Q: The target is a YunC family protein from Methanogenium, and the sequence may be only one domain of it. The binder is a nanobody of 122 residues, numbered straight along its chain.
Target sequence: MTDEKITIGGEEFVCSIIPAGPVNIVFAANDSGLVGCGAIDVTALAGFGYAAARIRPPDGHTSVATADDLMRGIIKEANPIAEEKGVRVGMTGEEALALLG
Starting nanobody, our first template: QVQLQESGGGLVQPGGSLRLSCSASGSGLIPVHSGWYRQALGKQRELVANIYSADNTYYIDSVKGRFTISRDNAKNMVYLQMNSLKPEDTAVYFCNAFYRSRTNPREGYDYWGQGTQVTVSS

Co-folded model of the target and the binder:
Amino acid sequence: MTDEKITIGGEEFVCSIIPAGPVNIVFAANDSGLVGCGAIDVTALAGFGYAAARIRPPDGHTSVATADDLMRGIIKEANPIAEEKGVRVGMTGEEALALLG
Amino acid sequence: QVQLQESGGGLVQPGGSLRLSCSASGSGLIPVHSGWYRQALGKQRELVANIYSADNTYYIDSVKGRFTISRDNAKNMVYLQMNSLKPEDTAVYFCNAFYRSRTNPREGYDYWGQGTQVTVSS
């Protein structure tokens, strides 16, 4: 398990990479919200008032393994709180994190 | 504040084309992304296409290859070129845009136009 600090739009996020058998669980989070791999239950997080969105891997990848994969991935689902902040299906993870900052 | 105004709707035959335009007016806000939504009679409003901050785009499957979203930031315009129109494309089309506050960059605002009717007659 590793934590990596990333800065997007002047806001710092902590990207956590957690080994889970053949894949990693990867997400970047701050106090306002998170963008994560497909394993993240964004609907459950909306129940706590926390903005969350999840991505599909970037082109040529079968899973999200790294912070770079997360940032280049494409949002496939966003909860209502993330949508209020402007997150939309089809944008990159980096674009979504910039809106959560 | 921002006001969005759609134009370019109308009646066309199947296989025809229309170009929708959305003009934005107002100040004090930073444009982030824009999109087009549609609402057919008796149905919920649905996404059609989005264009994001890096000019990357997203389309729903039913319009891919037929519709093209674009924008001209210098003119504060967003466009939807609609080709090969089908009766199922008949709907009121709404322009949507998301802006961030210039003074409070964590504040964002969704704006919607009033809609423009597109009718594809058999």
Which part of the target does it face?

A: Mostly the target's loop from G86 to T92, with helix residues E83, E84, K85, E95 and L99 around it and E11 and I74 on nearby strands. The patch is rich in acids, but R88 and K85 add positive charge and V89, G90 and M91 offer greasy or bare surface. Structures and binding changes here are both a model's calculations, not laboratory measurements.

Q: What holds the starting nanobody there?

A: In the modelled complex, CDR1 H33 hydrogen-bonds to the backbone of the target's G86 and rests on R88. In CDR2, Y52 and Y58 cover the V89–M91 stretch, while S53, A54 and N56 hydrogen-bond to E95. In CDR3, F98 lies against K85 and G86, R106 pairs with E11, and D110 pairs with R88.

Q: Take D110 in CDR3. Can you tell me whether D110E improves or worsens binding to the target?

A: Neither; it is predicted to be neutral. D110 forms a salt bridge with the target's R88, and E110 forms the same one. The likely reason is that the charge is unchanged. The template stays as it was.

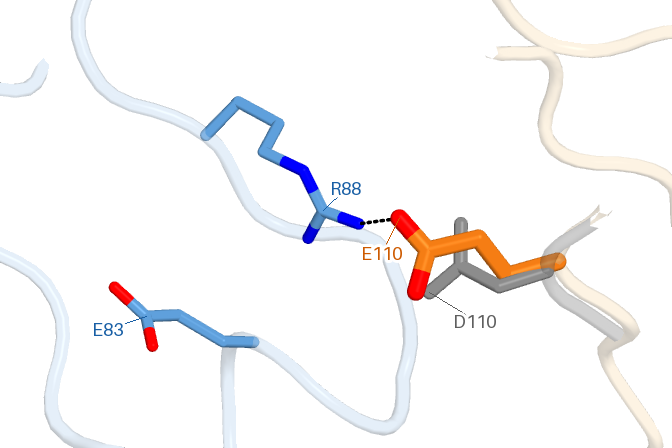
The D110E edit, with the old binder side chain in gray, the new one in orange and the target's E83 and R88 in blue. Each close-up shows one of several predicted models, with close polar atoms joined by dashes; a bond that most other predictions lack is treated as absent in the text.

Q: If we make H33D/F98T, one edit in CDR1 and one in CDR3, do we lose affinity?

A: Yes, a large loss is predicted. H33 gives up its hydrogen bond to the G86 backbone and its contact with R88; F98 gives up its cover over K85 and G86. The model cannot place either replacement with confidence. Threonine is probably too small to stand in for phenylalanine, but the pair doesn't show which edit costs more. The template is unchanged.

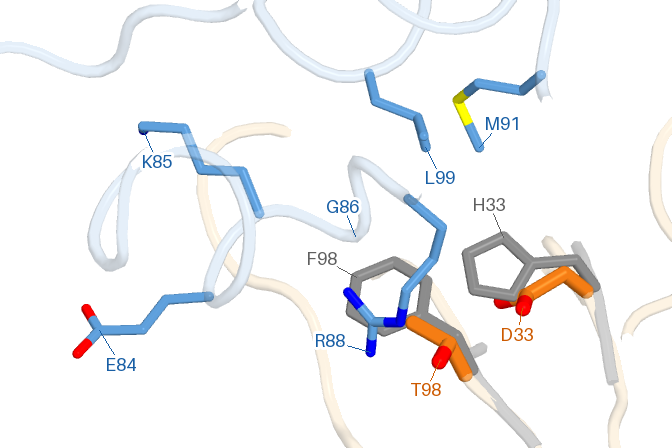
The H33D/F98T variant laid onto the earlier design's pose, near the target's E84, K85, G86, R88, M91 and L99.

Q: Would one anticipate the Y52F variant, edited in CDR2, to bind the target less well than the template?

A: No; better binding is predicted. Y52 hydrogen-bonds to the backbone of the target's V89 and lies on G90 and M91. F52 loses that bond but keeps the ring on G90 and M91, and now touches R88 too. Perhaps a wholly apolar ring suits this surface better than one carrying a hydroxyl. Y52F joins the template.

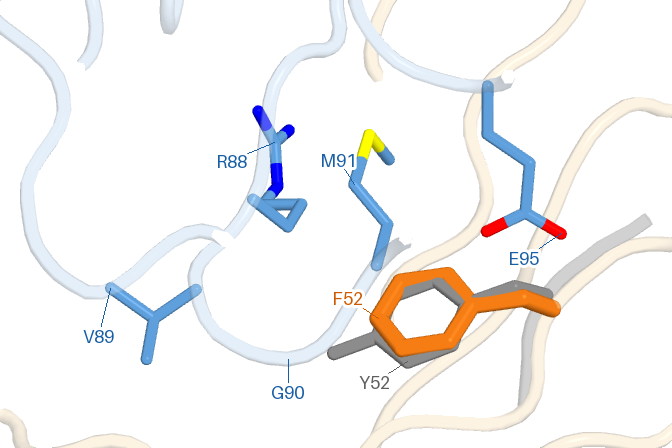
The Y52F edit beside the target's R88, V89, G90, M91 and E95.

Q: With F52 in place, can you tell me whether D110E improves or worsens binding to the target?

A: Neither; the prediction is again about level. E110 keeps the salt bridge with the target's R88, as expected when one acid replaces another. The binder's S53 also picks up a hydrogen bond to E95, with no visible benefit. D110 stays in the template.

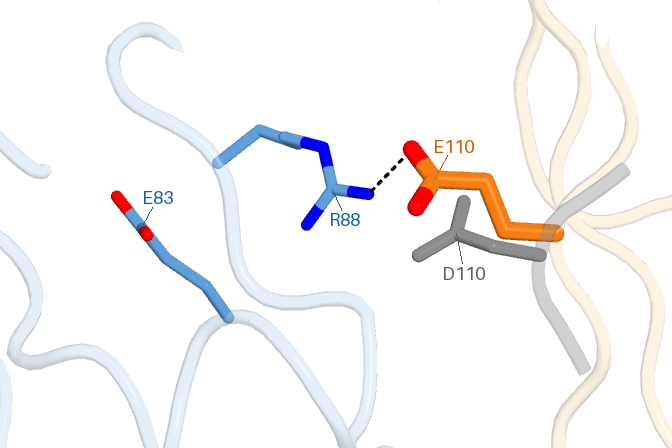
The D110E edit on the F52 template, with the target's E83 and R88.

Q: If we make F52I, do we lose affinity?

A: Yes, affinity is predicted to fall far. F52 covers the target's R88, G90 and M91, whereas I52 has no reliable modelled position. Isoleucine is greasy too, so the missing aromatic ring may be what matters. F52 stays.

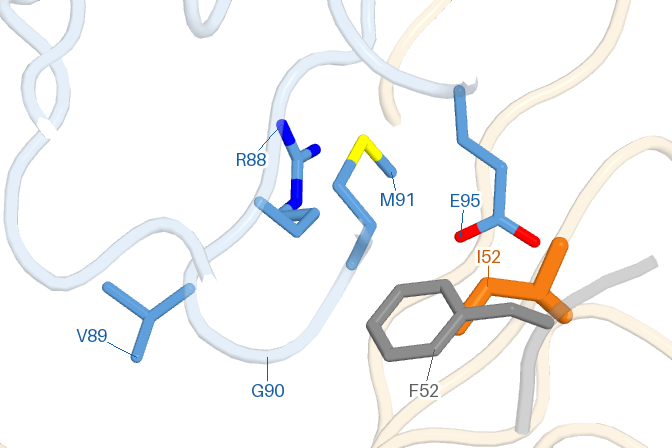
The F52I edit near the target's R88, V89, G90, M91 and E95.

Q: Would one anticipate the F52T variant to bind the target less well than the template?

A: Yes, much weaker binding is predicted. T52 turns to the target's E95, touching it and hydrogen-bonding to it, and leaves R88, G90 and M91. Elsewhere in the binder, V32 reaches L99 and Y37 hydrogen-bonds to R88. These gains don't appear to make up for the ring, probably because threonine is small and polar. F52 stays.

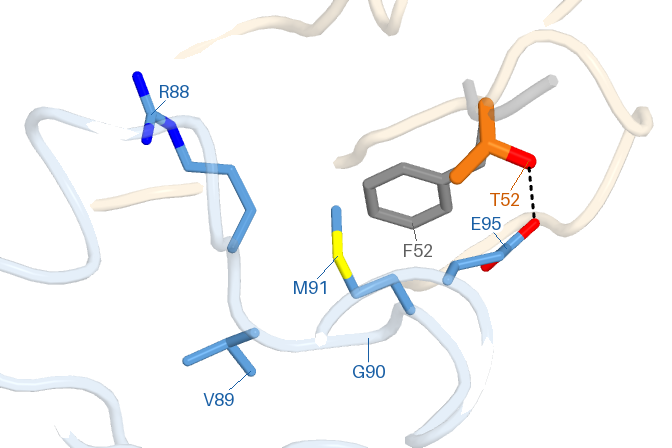
The F52T edit near the target's R88, V89, G90, M91 and E95.

Q: Can you tell me whether F52L improves or worsens binding to the target?

A: Worsens it, by a large predicted margin. The contacts of F52 with the target's R88, G90 and M91 have no dependable replacement, since L52 isn't confidently placed. Leucine is hydrophobic but not aromatic, so this too fits a need for a ring. The template keeps F52.

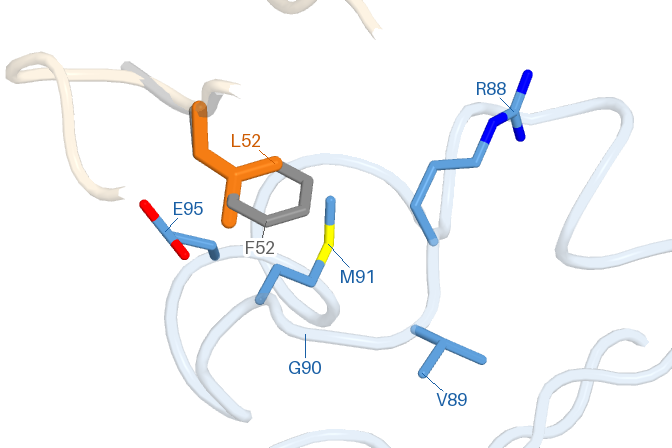
The F52L edit near the target's R88, V89, G90, M91 and E95.

Q: If we make D110V, do we lose affinity?

A: No, a gain is predicted. The salt bridge with the target's R88 disappears, and V110 sits against E84 instead. Removing a negative charge close to the target's acids may be worth more than the lost pairing. The binder's H33 now also touches G86, L47 meets V89, and N50 hydrogen-bonds to the V89 backbone, while R106 drops its bond to the G101 backbone. D110V joins F52 in the template.

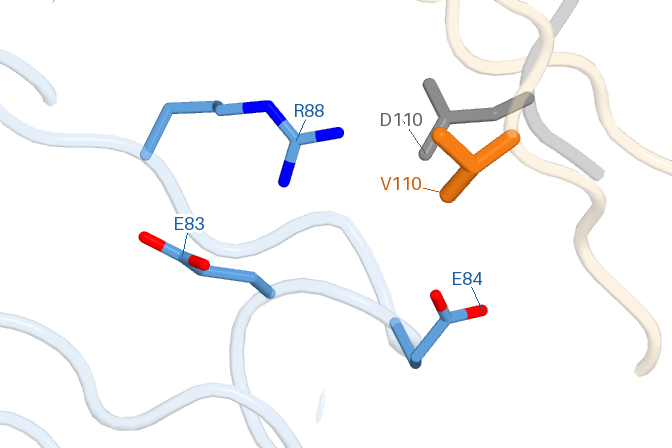
The D110V edit beside the target's E83, E84 and R88.

Q: Would one anticipate the N50Y variant, edited in CDR2, to bind the target less well than the template?

A: Yes, the model predicts far weaker binding. N50 hydrogen-bonds to the backbone of the target's V89, and Y50 has no trustworthy placement. Tyrosine is much larger than asparagine, so it may simply not fit. N50 stays.

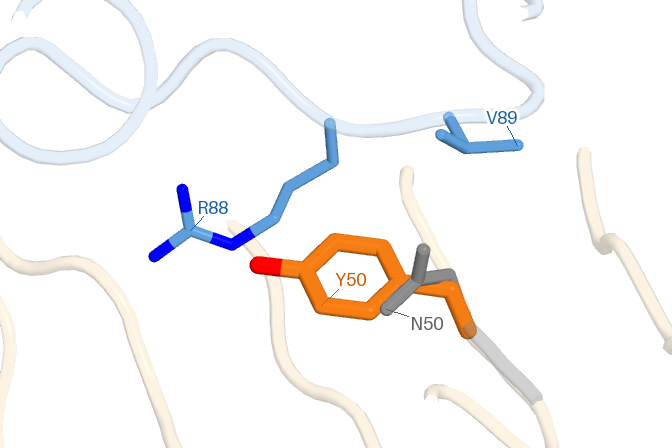
The N50Y variant laid onto the earlier design's pose, near the target's R88 and V89.

Q: Can you tell me whether N56R/P105R, in CDR2 and CDR3, improves or worsens binding to the target?

A: Improves it, the model predicts. N56 makes only slight contact with the target's E95 in this template. R56 forms a salt bridge with E95 and hydrogen-bonds to the G90 backbone, as suits a long, positive side chain beside an acid. Position 105 has no steady target contact before or after, and H33 loses its touch on G86. The contacts favor R56 as the source, but the edits aren't separated. Both enter the template.

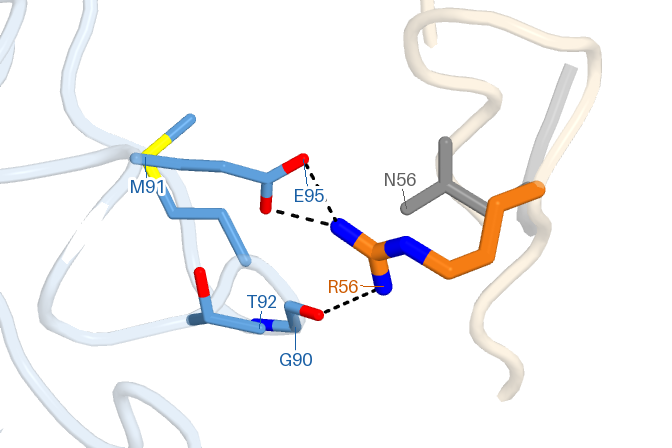
The N56R edit beside the target's G90, M91, T92 and E95.

Q: If we make Y58K in CDR2, do we lose affinity?

A: Yes, a large drop is predicted. Y58 lies over the target's V89 and G90, and K58 has no confident position. Lysine's charged, flexible chain is probably a poor substitute for an aromatic ring on this apolar spot. Y58 stays.

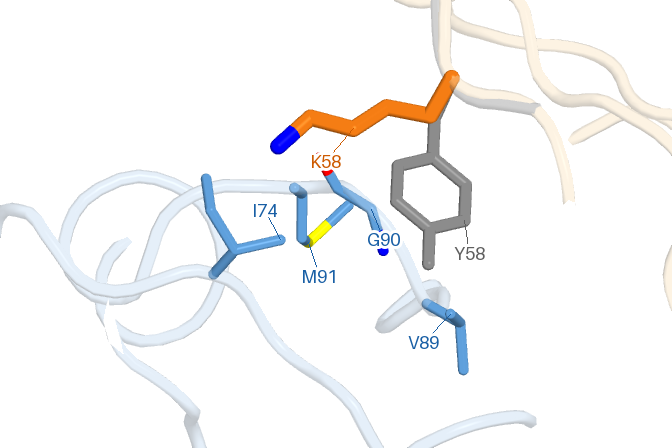
The Y58K variant laid onto the earlier design's pose, near the target's I74, V89, G90 and M91.

Q: Would one anticipate the F98L variant to bind the target less well than the template?

A: Yes, weaker binding is predicted. F98 rests on the target's K85 and G86; L98 shifts to L99 instead, and V110 loses its contact with E84. Leucine is smaller and has no ring, which may be why it fails to hold the original surface. F98 stays.

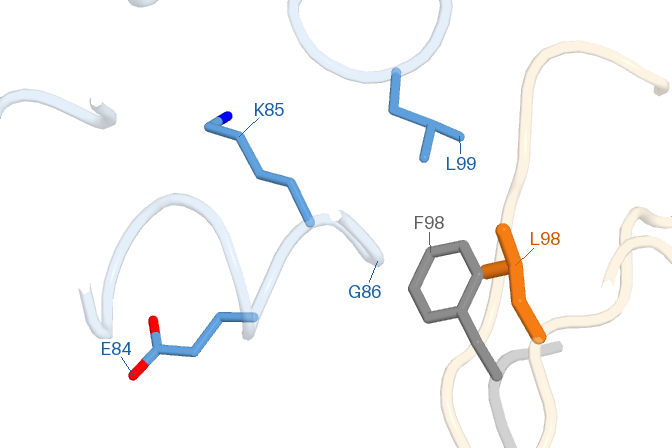
The F98L edit near the target's E84, K85, G86 and L99.

Q: Can you tell me whether F52M/R56G, both in CDR2, improves or worsens binding to the target?

A: Worsens it, with a large predicted loss. M52 keeps the target's M91 and adds E95 but leaves R88 and G90. G56 has no side chain to replace arginine's salt bridge with E95 or its bond to the G90 backbone. Contacts go at both positions, so the loss can't be divided between them. The template is unchanged.

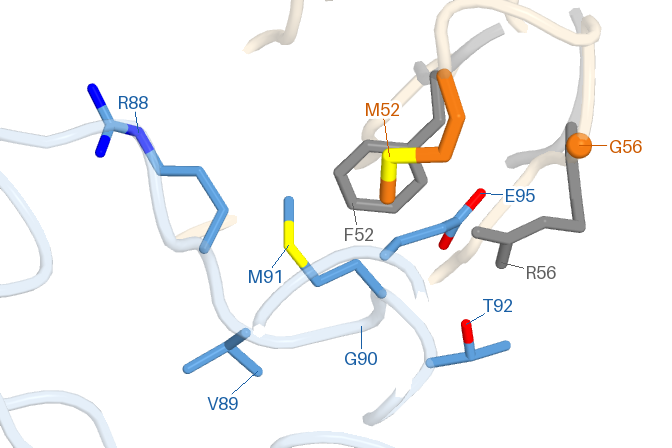
The F52M/R56G edits near the target's R88, V89, G90, M91, T92 and E95.

Q: If we make V110T, do we lose affinity?

A: No, affinity is predicted to hold. V110 touches the target's E84, while T110 hydrogen-bonds to R88. The binder's R105 gains a salt bridge with E11, and N96 loses its hydrogen bond to R88. Threonine is close to valine in size and also uncharged, which may explain the even result. V110 stays.

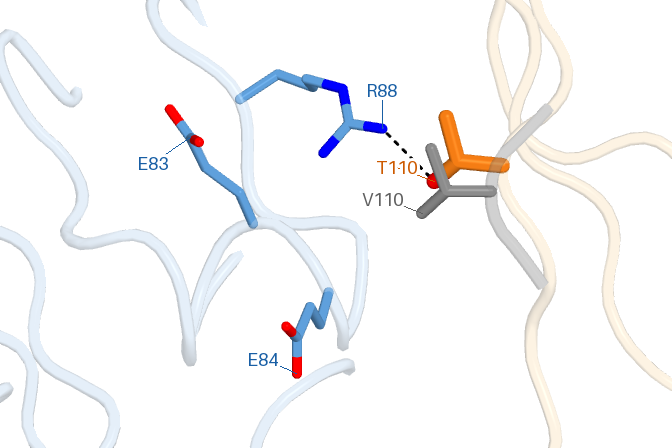
The V110T edit beside the target's E83, E84 and R88.

Q: Would one anticipate the R106K/V110D variant, with both edits in CDR3, to bind the target less well than the template?

A: Yes, the prediction is for weaker binding. K106 keeps the salt bridge with the target's E11, and D110 regains the one with R88 but gives up V110's contact with E84. An acid is back near the target's acids, a plausible cost, though lysine's share isn't isolated. R106 and V110 stay.

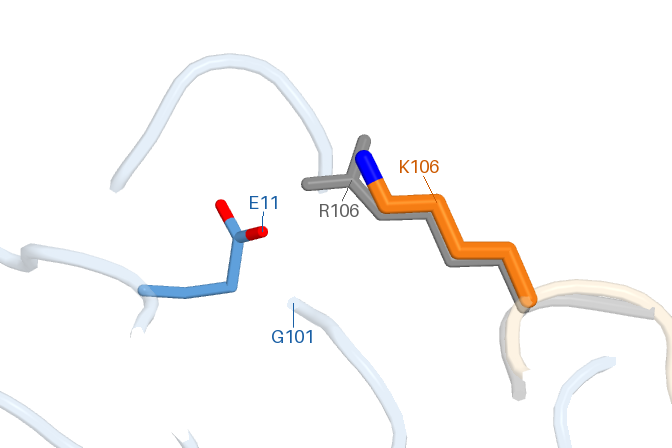
The R106K edit beside the target's E11 and G101.

Q: Can you tell me whether H33E/N50F, in CDR1 and CDR2, improves or worsens binding to the target?

A: Worsens it, and the predicted loss is large. H33 bonds to the G86 backbone and touches R88; N50 bonds to the V89 backbone. Neither E33 nor F50 is confidently placed. Phenylalanine's side chain can't hydrogen-bond and is bulkier than asparagine, but the two edits can't be told apart. The template holds.

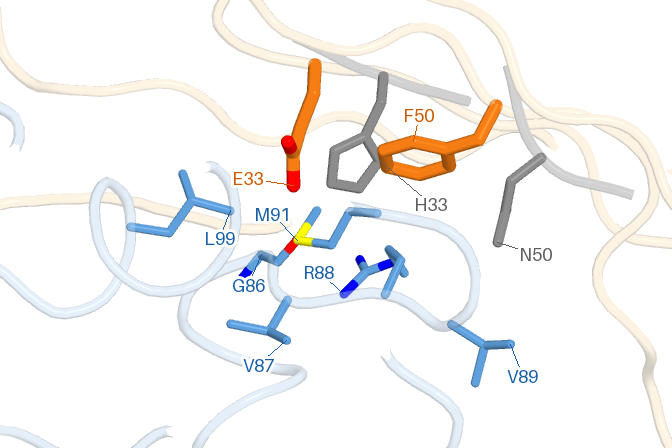
The H33E/N50F edits near the target's G86, V87, R88, V89, M91 and L99.

Q: If we make R56E/F98H, in CDR2 and CDR3, do we lose affinity?

A: Yes, a large loss is predicted. R56 pairs with the target's E95, and F98 covers K85 and G86; neither replacement has a reliable position. Glutamate would put like charge near E95, a likely penalty, but histidine's part remains unknown. R56 and F98 stay.

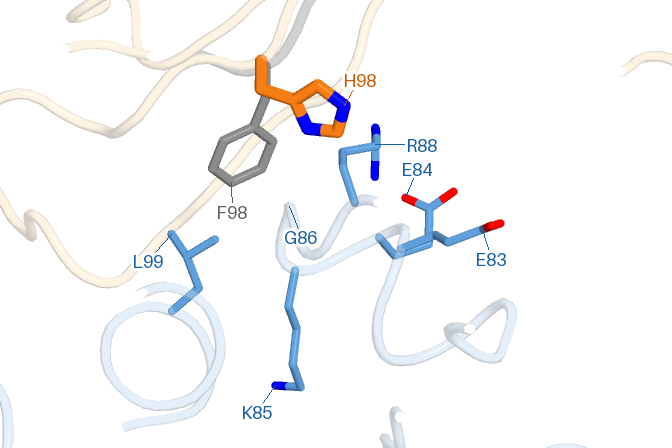
The F98H edit laid onto the earlier design's pose, near the target's E83, E84, K85, G86, R88 and L99.

Q: Where does that leave the template?

A: The best design carries Y52F, N56R, P105R and D110V. It is predicted to bind far better than the start, with moderate confidence in its interface.
Final nanobody: QVQLQESGGGLVQPGGSLRLSCSASGSGLIPVHSGWYRQALGKQRELVANIFSADRTYYIDSVKGRFTISRDNAKNMVYLQMNSLKPEDTAVYFCNAFYRSRTNRREGYVYWGQGTQVTVSS

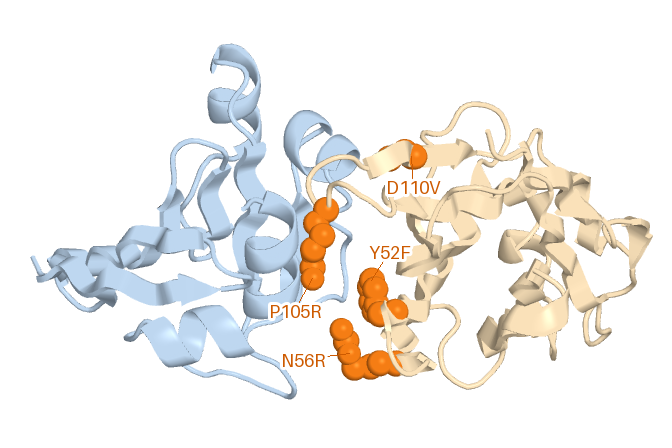
The whole final complex, with the target in pale blue, the binder in pale orange and the side chains that differ from the start as orange spheres.

Q: So what does this target want from a binder?

A: The predictions favor aromatic rings over its loop: phenylalanine at 52, tyrosine at 58 and phenylalanine at 98. At 52, isoleucine, leucine and threonine each look far worse alone; at 98, leucine alone looks worse. They also favor a compact asparagine at 50, reaching the V89 backbone, and histidine at 33, though acids at 33 are tried only alongside other edits.

Charge should answer the target's acids. Arginine at 56 suits E95, with the caveat that it arrives together with P105R, and arginine at 106 pairs with E11. At 110, small uncharged valine or threonine is favored over an acid, even though an acid can pair with R88. What to avoid, then, is bulk at 50, the loss of a ring at 52, 58 or 98, and negative charge facing E84 or E95.